Biochemist: The target is a peptidase inhibitor family I36 protein from *Frankia gtarii*, and the binder is an antibody Fv. Residues are numbered sequentially along each chain shown.
Target: PAPGFSTAPTKSGRNDGGGSATHLDGVCNLYSTGDGDLCLWYFQKYWGSHADFYVSDNNLNNNTFSSLGIGQGSQVGNNAESAWNYDQHLTARVYTGVNSTGTWGTISPSSGGDFTSTFINNVESFIWT
Starting Fv, heavy then light: VH: EVKLEESGGGLVQPGGSMKLSCAASGFPLGEYDMDWVRQSPEKGLEWVAEIKMKLLNYATNYAESVKGRFTISRDDSRSVVYLQMNNLKPEDTGIYYCTGMNIPYWGQGTTLTVSS VL: DIVLTQSPASLAVSLGQRATISCRASESVFENERNYLNWFQQKAGQPPKFLIYAGSKLLSGVPARFSGSGSGTDFSLIIHPVEEDDTAVYFCQQSYDTEITFGGGTKLEIK

Here is the predicted structure of the unmutated complex.
């Protein structure tokens, strides 16, 4: 079966309580509604392969970087160095442990950058807040 | 399949102009920073210019040797990167490659010769 | 600008032996646990081919006989065992600074 995915319960809104598959299209979406993906890149400065996430993900170790770029195919958990939150309203809360455990930090709407030393190559889950 | 294909090179006199094109396929160009790099026997590989992806407002950067004379641009809807080169000098002679510094592909190159 | 100095300029190595190519940066290219130093191979008449990123990580499809080491300012590309197909020019490239720079290249020949 596909790596590490769980079937998440459907909720209204952006947190489904489970992991999701990384799509191979490699597109960081921003929709006309202002909804947008969290995108994570393998390298700093939004370089290399990225992975895009519309709904929360409780275990990024089950996901791979799917876009064209150096690092493509690598596990997302513990291998992301930069991020951008395309959502115009919601904050992405990233965690150093799976299932929203460990230390956490936030990425405000329409913002991003390189992860700090606490989070660089050390993020394993995230939720929308 | 990823493919980068440069075109537009040729022979031009000093002071002339030339526009290079790079047709990209097999990946969503708009999500990548793109670069021009040139190569000559005298100077080896030289980075020429970059243009950032849409997220970074298509910001551009140029090597000092070409600043003010060259303009990099892109049309993501047509999947093309351009390099407009004005006031060309003999030292601009070389093979011009289209690449992204963080993707594992380079084009085949197009040759520019600036000579009287 | 960060200057990359490669040595030697050329190198002749017997088939099956080890080739070591050095790249020294004028400033550190290390930040946040990553070296911003890449290695490329260029065979005659071809565009450069990406071999190693982040100082030591091989791209998919690159033979295991290629390896990279070093950090900060001093880096090496190691080819062991050298094969006839390895005849090429090798160069390092830094992507730490906005102005990307390349080493001058090292020509490898099989004697």

Structural biologist: All the structures here are models, and every gain or loss in binding is a computed prediction, not a measurement.

Biochemist: The first trial is light Asn32→Asp/Tyr53→His. Asn32, in CDR-L1, rests against the target's Ile120. Tyr53, a framework residue, lies on the target's Tyr42 and Ile70. What happens?

Structural biologist: The pair is predicted to be neutral, so the starting design remains the current lead. His53 still covers Tyr42 and Ile70, while Asp32 only grazes Gln44 and Ile120. Light Arg34 loses a hydrogen bond to the backbone of Tyr42. Histidine probably substitutes passably because it is also aromatic.

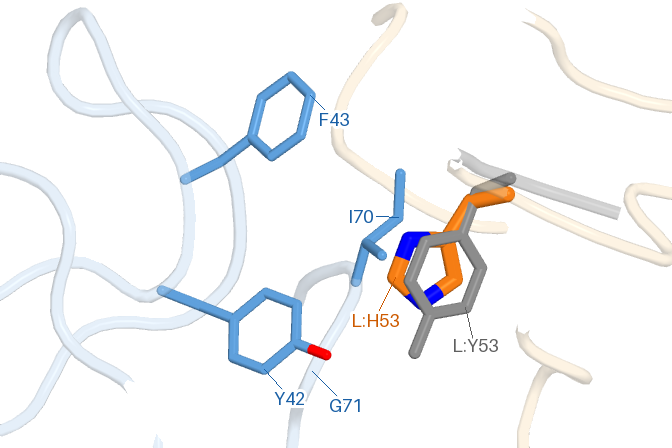
Light Tyr53→His beside target Tyr42, Phe43, Ile70 and Gly71, with the old side chain in gray, the new one in orange and the target's residues in blue. The close-ups each come from a single predicted structure, whose polar contacts are dashed; the text goes by what most predictions agree on, which may be fewer bonds.

Biochemist: Next, heavy Leu55→Thr/light Tyr96→Trp. Leu55, in CDR-H2, sits among three target aromatics, Tyr46, Trp84 and Tyr86. Tyr96, in CDR-L3, merely brushes Lys45. Does the swap help?

Structural biologist: No, it is predicted to be deleterious, and the current lead stands. Thr55 gains a hydrogen bond with Tyr86 and keeps touching Trp84 and Tyr86, but it loses Tyr46. Trp96 brushes Lys45 much as tyrosine did. Threonine is smaller and more polar than leucine, which may suit an aromatic patch less well, though the trial doesn't separate the two edits.

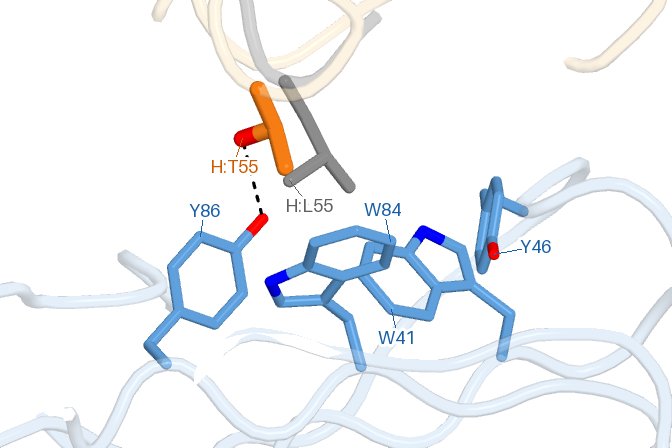
Heavy Leu55→Thr beside target Trp41, Tyr46, Trp84 and Tyr86.

Biochemist: Now heavy Asn102→Asp/light Ser95→Tyr. Asn102, in CDR-H3, contacts Trp47 and Gly48 and shares a backbone-to-backbone hydrogen bond with Ile70. Ser95, in CDR-L3, touches Trp47. What do the predictions say?

Structural biologist: The modelled interaction gets stronger, and this double edit becomes the current lead. Asp102 keeps those contacts and adds a side-chain hydrogen bond to the backbone of Gly48. Tyr95 reaches Phe43, Trp47 and Ile70. The likely reason is a mix of added polar contact and added aromatic surface, in shares we can't assign.

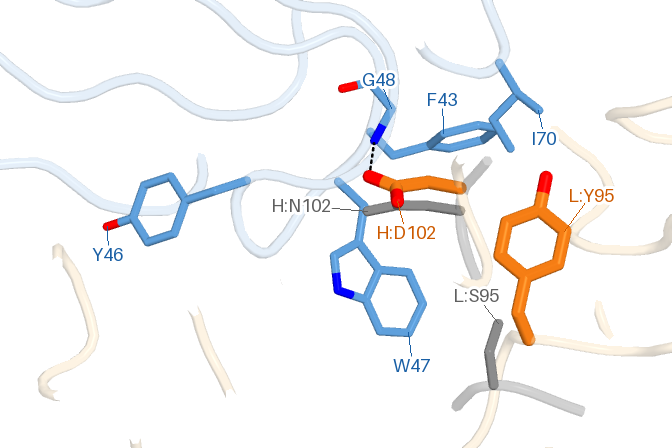
Heavy Asn102→Asp and light Ser95→Tyr beside target Phe43, Tyr46, Trp47, Gly48 and Ile70.

Biochemist: The fourth trial is light Arg34→Tyr/Tyr95→Phe. In the current lead Arg34, in CDR-L1, forms a salt bridge with Glu81, hydrogen bonds to the side chains of Asn79 and Asn121 and to the backbones of Tyr42 and Asn79, and lies against Tyr42 and Phe43. Tyr95 has the contacts you just listed. How costly is the change?

Structural biologist: It is predicted to be neutral, so the lead doesn't change. Tyr34 keeps only Phe43 and Glu81, without the salt bridge or hydrogen bonds, and Phe95 keeps only Trp47. Nearby, light Asn32 loses a backbone hydrogen bond to Asn121, light Tyr36 loses its hydrogen bond with Glu81, and light Tyr53 leaves Gly71. The contacts don't explain why so much can go at so little predicted cost.

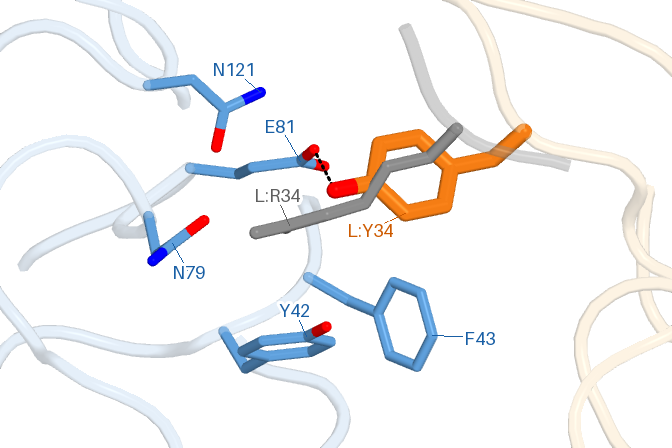
Light Arg34→Tyr beside target Tyr42, Phe43, Asn79, Glu81 and Asn121.

Biochemist: Then heavy Pro104→His/light Asn32→Tyr. Pro104, in CDR-H3, covers Leu68 and Gly69. Asn32 touches Ile120 and makes that backbone hydrogen bond to Asn121. Are larger rings welcome?

Structural biologist: Apparently not here: the pair is predicted to be deleterious, and the current lead is kept. His104 shifts to Ile70. Tyr32 meets Gln44 and Ile120, but the backbone hydrogen bond is gone. Heavy Tyr105 also leaves Leu68, light Phe50 leaves Ile70 and light Tyr53 leaves Tyr42. The added bulk may be disturbing its neighbors, but which edit is responsible is unclear.

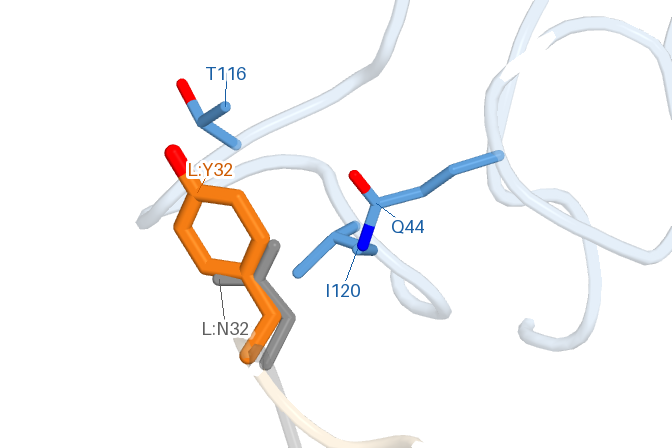
Light Asn32→Tyr beside target Gln44, Thr116 and Ile120, with the old binder laid onto the new pose.

Biochemist: Consider heavy Phe27→Ile/Leu55→Trp. Phe27, in CDR-H1, sits on Leu68, and Leu55 is still among Tyr46, Trp84 and Tyr86. Could tryptophan do more in that aromatic patch?

Structural biologist: The prediction is strongly deleterious, and the current lead holds. Ile27 stays on Leu68. Trp55 touches Tyr86 and hydrogen-bonds with it, but loses Tyr46 and Trp84. Light Ile100 picks up Trp47, which is evidently not enough. Tryptophan may simply be too large for leucine's place, although Phe27 changed too.

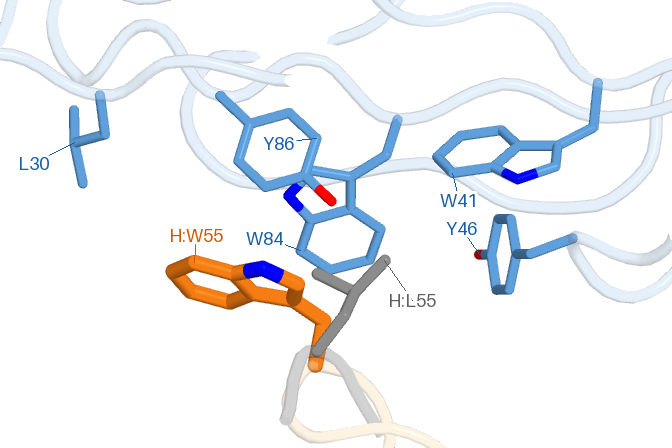
Heavy Leu55→Trp beside target Leu30, Trp41, Tyr46, Trp84 and Tyr86.

Biochemist: A single edit follows, heavy Met53→Ile in CDR-H2. Met53 lies against Tyr46. What does isoleucine do?

Structural biologist: It is predicted to be beneficial, and it joins the current lead. With nothing else edited, the gain belongs to this residue. Yet Ile53 only skims Tyr46, heavy Leu55 loses Tyr86, heavy Pro104 loses Gly69 and light Arg34 loses Phe43. The contacts don't account for the improvement.

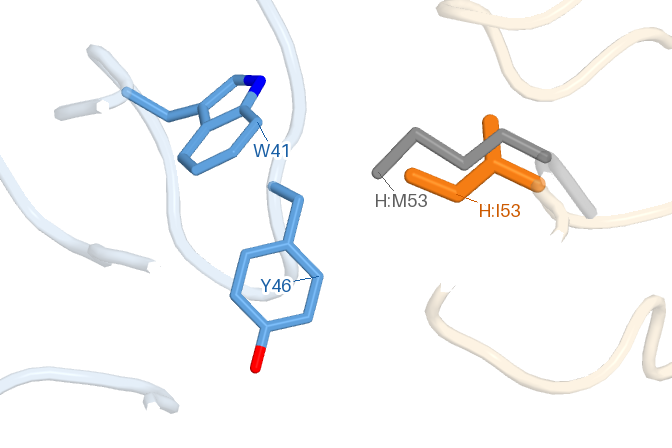
Heavy Met53→Ile beside target Trp41 and Tyr46.

Biochemist: Now heavy Leu56→Trp/Ile103→Leu. Leu56, in CDR-H2, covers Tyr46, and Ile103, in CDR-H3, covers Leu68. Both new side chains remain hydrophobic. Is that enough?

Structural biologist: It isn't: the modelled interaction gets much weaker, and the lead is unchanged. Trp56 touches Tyr46 and Trp84, and Leu103 still covers Leu68. Heavy Glu31 gains His50, heavy Pro104 gains Gly69 and light Arg34 gains Phe43. Against that, heavy Leu55 loses Tyr46, heavy Asp102 loses its side contact with Ile70, and heavy Asp33 loses a hydrogen bond with Trp47. Trp56 may be crowding Leu55, but the paired edit leaves that unproven.

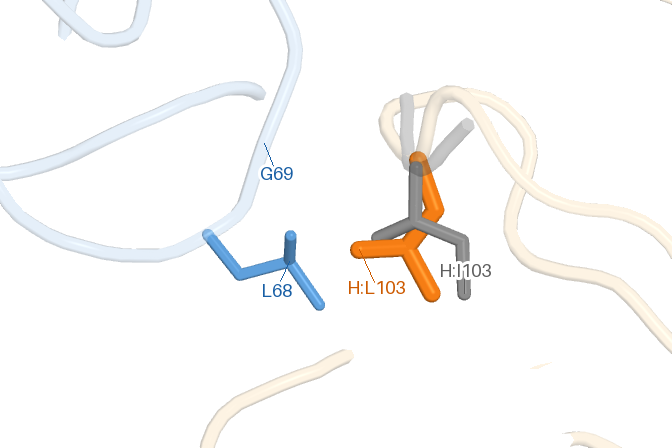
Heavy Ile103→Leu beside target Leu68 and Gly69.

Biochemist: What about heavy Leu56→Gln alone, again starting from the contact with Tyr46?

Structural biologist: Neutral, by prediction, so the current lead stays. Gln56 still lies against Tyr46, and light Tyr53 gains a hydrogen bond with Ser74. This spot seems to accept a polar side chain of similar size.

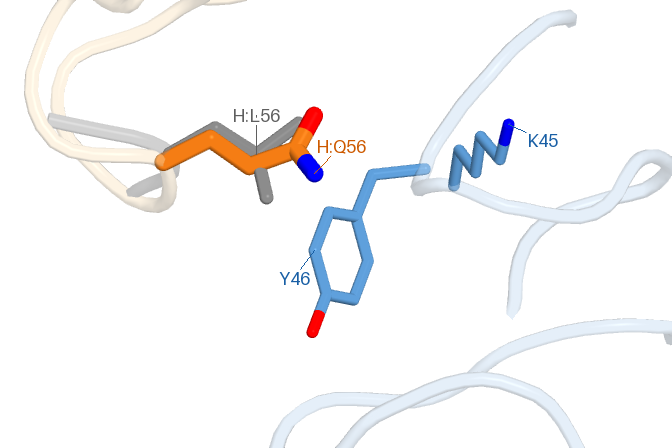
Heavy Leu56→Gln beside target Lys45 and Tyr46.

Biochemist: Next is light Tyr36→Ala/Tyr53→His. Tyr36, in CDR-L1, touches Phe43 and hydrogen-bonds with Glu81. Tyr53 lies on Tyr42, Ile70 and Gly71. Does cutting Tyr36 back so far matter?

Structural biologist: Little changes: the pair is predicted to be neutral and isn't carried forward. Ala36 has no lasting contact with the target, and His53 keeps Tyr42 and Ile70 but not Gly71. Heavy Tyr32 gains a hydrogen bond with Ser67 and light Arg34 regains Phe43, while heavy Asp33 loses its hydrogen bond with Trp47. Those gains may offset the losses.

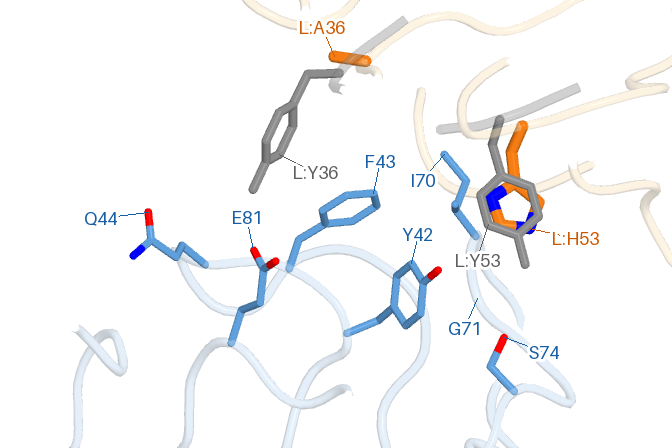
Light Tyr36→Ala and Tyr53→His beside target Tyr42, Phe43, Gln44, Ile70, Gly71, Ser74 and Glu81.

Biochemist: Then heavy Leu55→Arg/Ile103→Asp. In the current lead Leu55 touches Tyr46 and Trp84, and Ile103 covers Leu68. How do two charged residues fare?

Structural biologist: They are predicted to be strongly deleterious, and the current lead remains. The model can't place this version reliably, so no new contacts can be described. Putting charge at two hydrophobic contacts is a plausible cause, but the two edits can't be told apart.

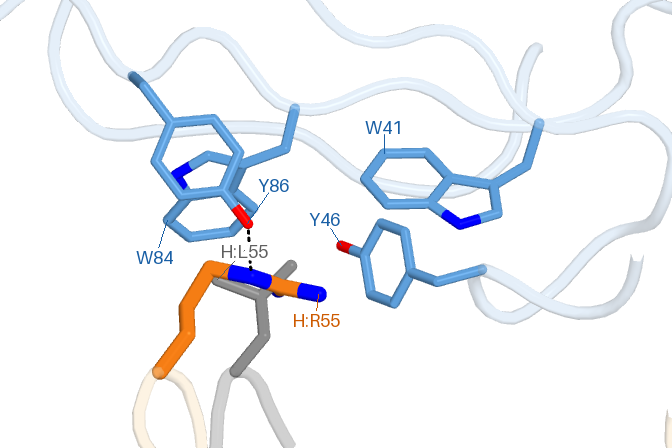
Heavy Leu55→Arg beside target Trp41, Tyr46, Trp84 and Tyr86.

Biochemist: The next trial is heavy Leu55→Phe/light Arg34→Leu. Leu55 has the same two contacts, and Arg34 holds its salt bridge with Glu81 and its hydrogen bonds around Tyr42, Asn79 and Asn121. Which way does it go?

Structural biologist: Sharply down: the edit is predicted to be strongly deleterious, and the lead survives. Phe55 actually touches more, namely Trp41, Tyr46, Trp84 and Tyr86. Leu34 keeps only Phe43. Heavy Glu31 gains His50 and a hydrogen bond to the backbone of Cys28, but heavy Asp33 loses its hydrogen bond with Trp47, heavy Asp102 its side contact with Ile70, and light Asn32 its backbone hydrogen bond to Asn121. Losing arginine's polar contacts may contribute, but Tyr34 lost them too in a neutral pair, so that can't be the whole story.

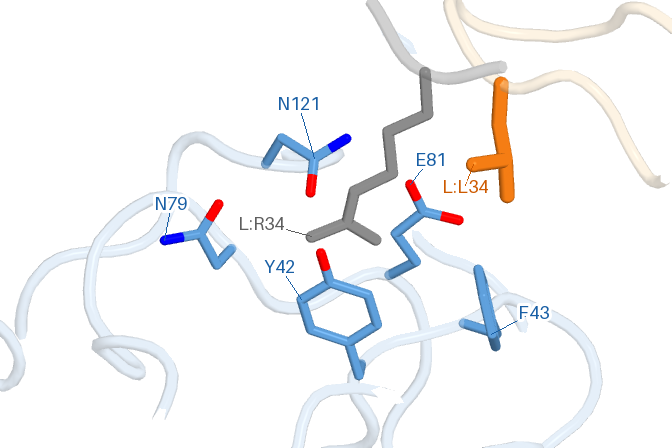
Light Arg34→Leu beside target Tyr42, Phe43, Asn79, Glu81 and Asn121.

Biochemist: Now heavy Asp102→Glu/light Tyr36→Leu. Asp102 touches Trp47, Gly48 and Ile70, with hydrogen bonds to the backbones of Gly48 and Ile70, the second from its own backbone. Tyr36 has Phe43 and the hydrogen bond with Glu81. What is the result?

Structural biologist: The pair is predicted to be beneficial and becomes the current lead. Glu102 keeps both hydrogen bonds and Trp47, and Leu36 keeps Phe43 but not the bond with Glu81. Light Tyr53 gains a hydrogen bond to the backbone of Gly71, while heavy Asp33 loses the one with Trp47. Glutamate preserves the negative charge and leucine the hydrophobic contact, which may be why neither position suffers. Where the gain itself comes from is less clear.

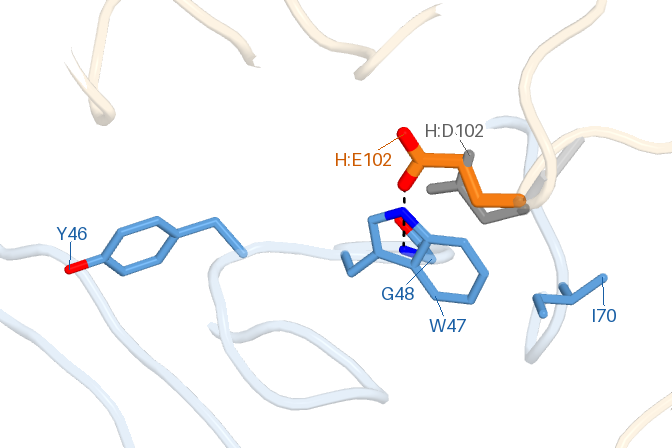
Heavy Asp102→Glu beside target Tyr46, Trp47, Gly48 and Ile70.

Biochemist: And heavy Leu55→Val/Tyr105→Trp? Leu55 touches Tyr46 and Trp84, and Tyr105, in CDR-H3, covers Leu68.

Structural biologist: This one is predicted to be deleterious, so the current lead stays. Val55 touches Tyr46, Trp84 and Tyr86, and Trp105 still covers Leu68. Heavy Glu31 even gains Val27, His50 and a hydrogen bond to the backbone of Cys28. The contacts don't explain the loss.

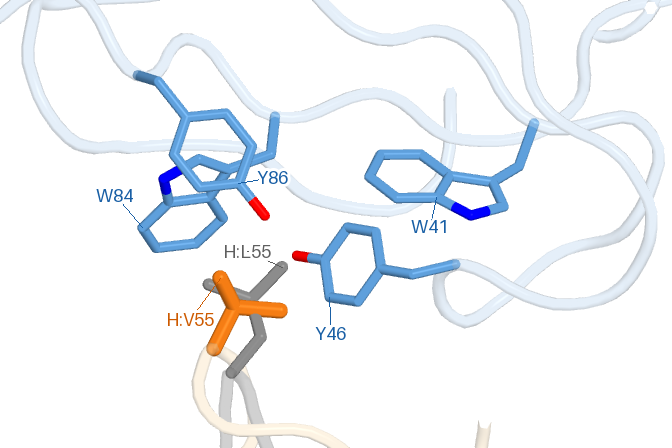
Heavy Leu55→Val beside target Trp41, Tyr46, Trp84 and Tyr86.

Biochemist: Which design is best overall?

Structural biologist: The one carrying heavy Met53→Ile/Asn102→Glu and light Tyr36→Leu/Ser95→Tyr. Its modelled interaction is much stronger than the starting design's.
Final Fv, heavy then light: VH: EVKLEESGGGLVQPGGSMKLSCAASGFPLGEYDMDWVRQSPEKGLEWVAEIKIKLLNYATNYAESVKGRFTISRDDSRSVVYLQMNNLKPEDTGIYYCTGMEIPYWGQGTTLTVSS VL: DIVLTQSPASLAVSLGQRATISCRASESVFENERNLLNWFQQKAGQPPKFLIYAGSKLLSGVPARFSGSGSGTDFSLIIHPVEEDDTAVYFCQQYYDTEITFGGGTKLEIK

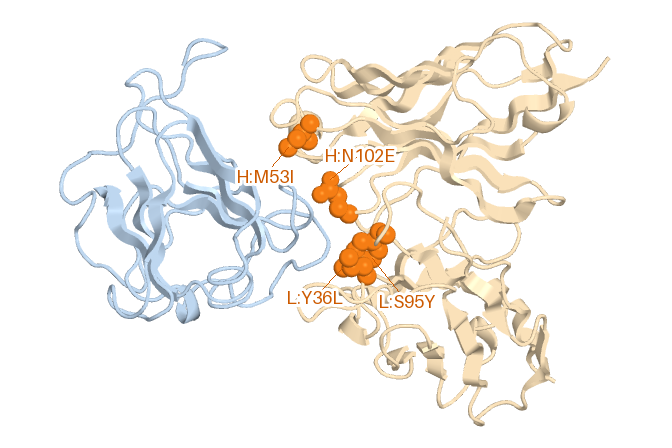
The whole final complex, with the target in pale blue, the binder in pale orange and the side chains that differ from the start as orange spheres.

Biochemist: So what does this target want from a binder?

Structural biologist: On the heavy chain, the predictions favor leucine at 55, against Tyr46 and Trp84. Threonine, valine, phenylalanine, tryptophan and arginine all sit in losing trials, though always beside another edit. Isoleucine at 53 is the one gain tied to a single residue. Position 102 favors an acidic side chain that hydrogen-bonds to the backbone of Gly48. Around Leu68, the lead keeps hydrophobic and aromatic side chains at 27, 32, 103, 104 and 105.

On the light chain, tyrosine at 95 offers aromatic surface to Phe43, Trp47 and Ile70, and leucine at 36 suits Phe43. Arginine at 34 makes many polar contacts, yet tyrosine is tolerated there in one pair. Position 53 accepts tyrosine or histidine.

Biochemist: And what should be avoided?

Structural biologist: Charge at heavy 55 and 103, and tryptophan at heavy 55 or 56, where glutamine is harmless. Histidine at heavy 104 and tyrosine at light 32 also look risky, though they were only tried together. Counting contacts is a poor guide too: some edits gain them and are still predicted to bind worse.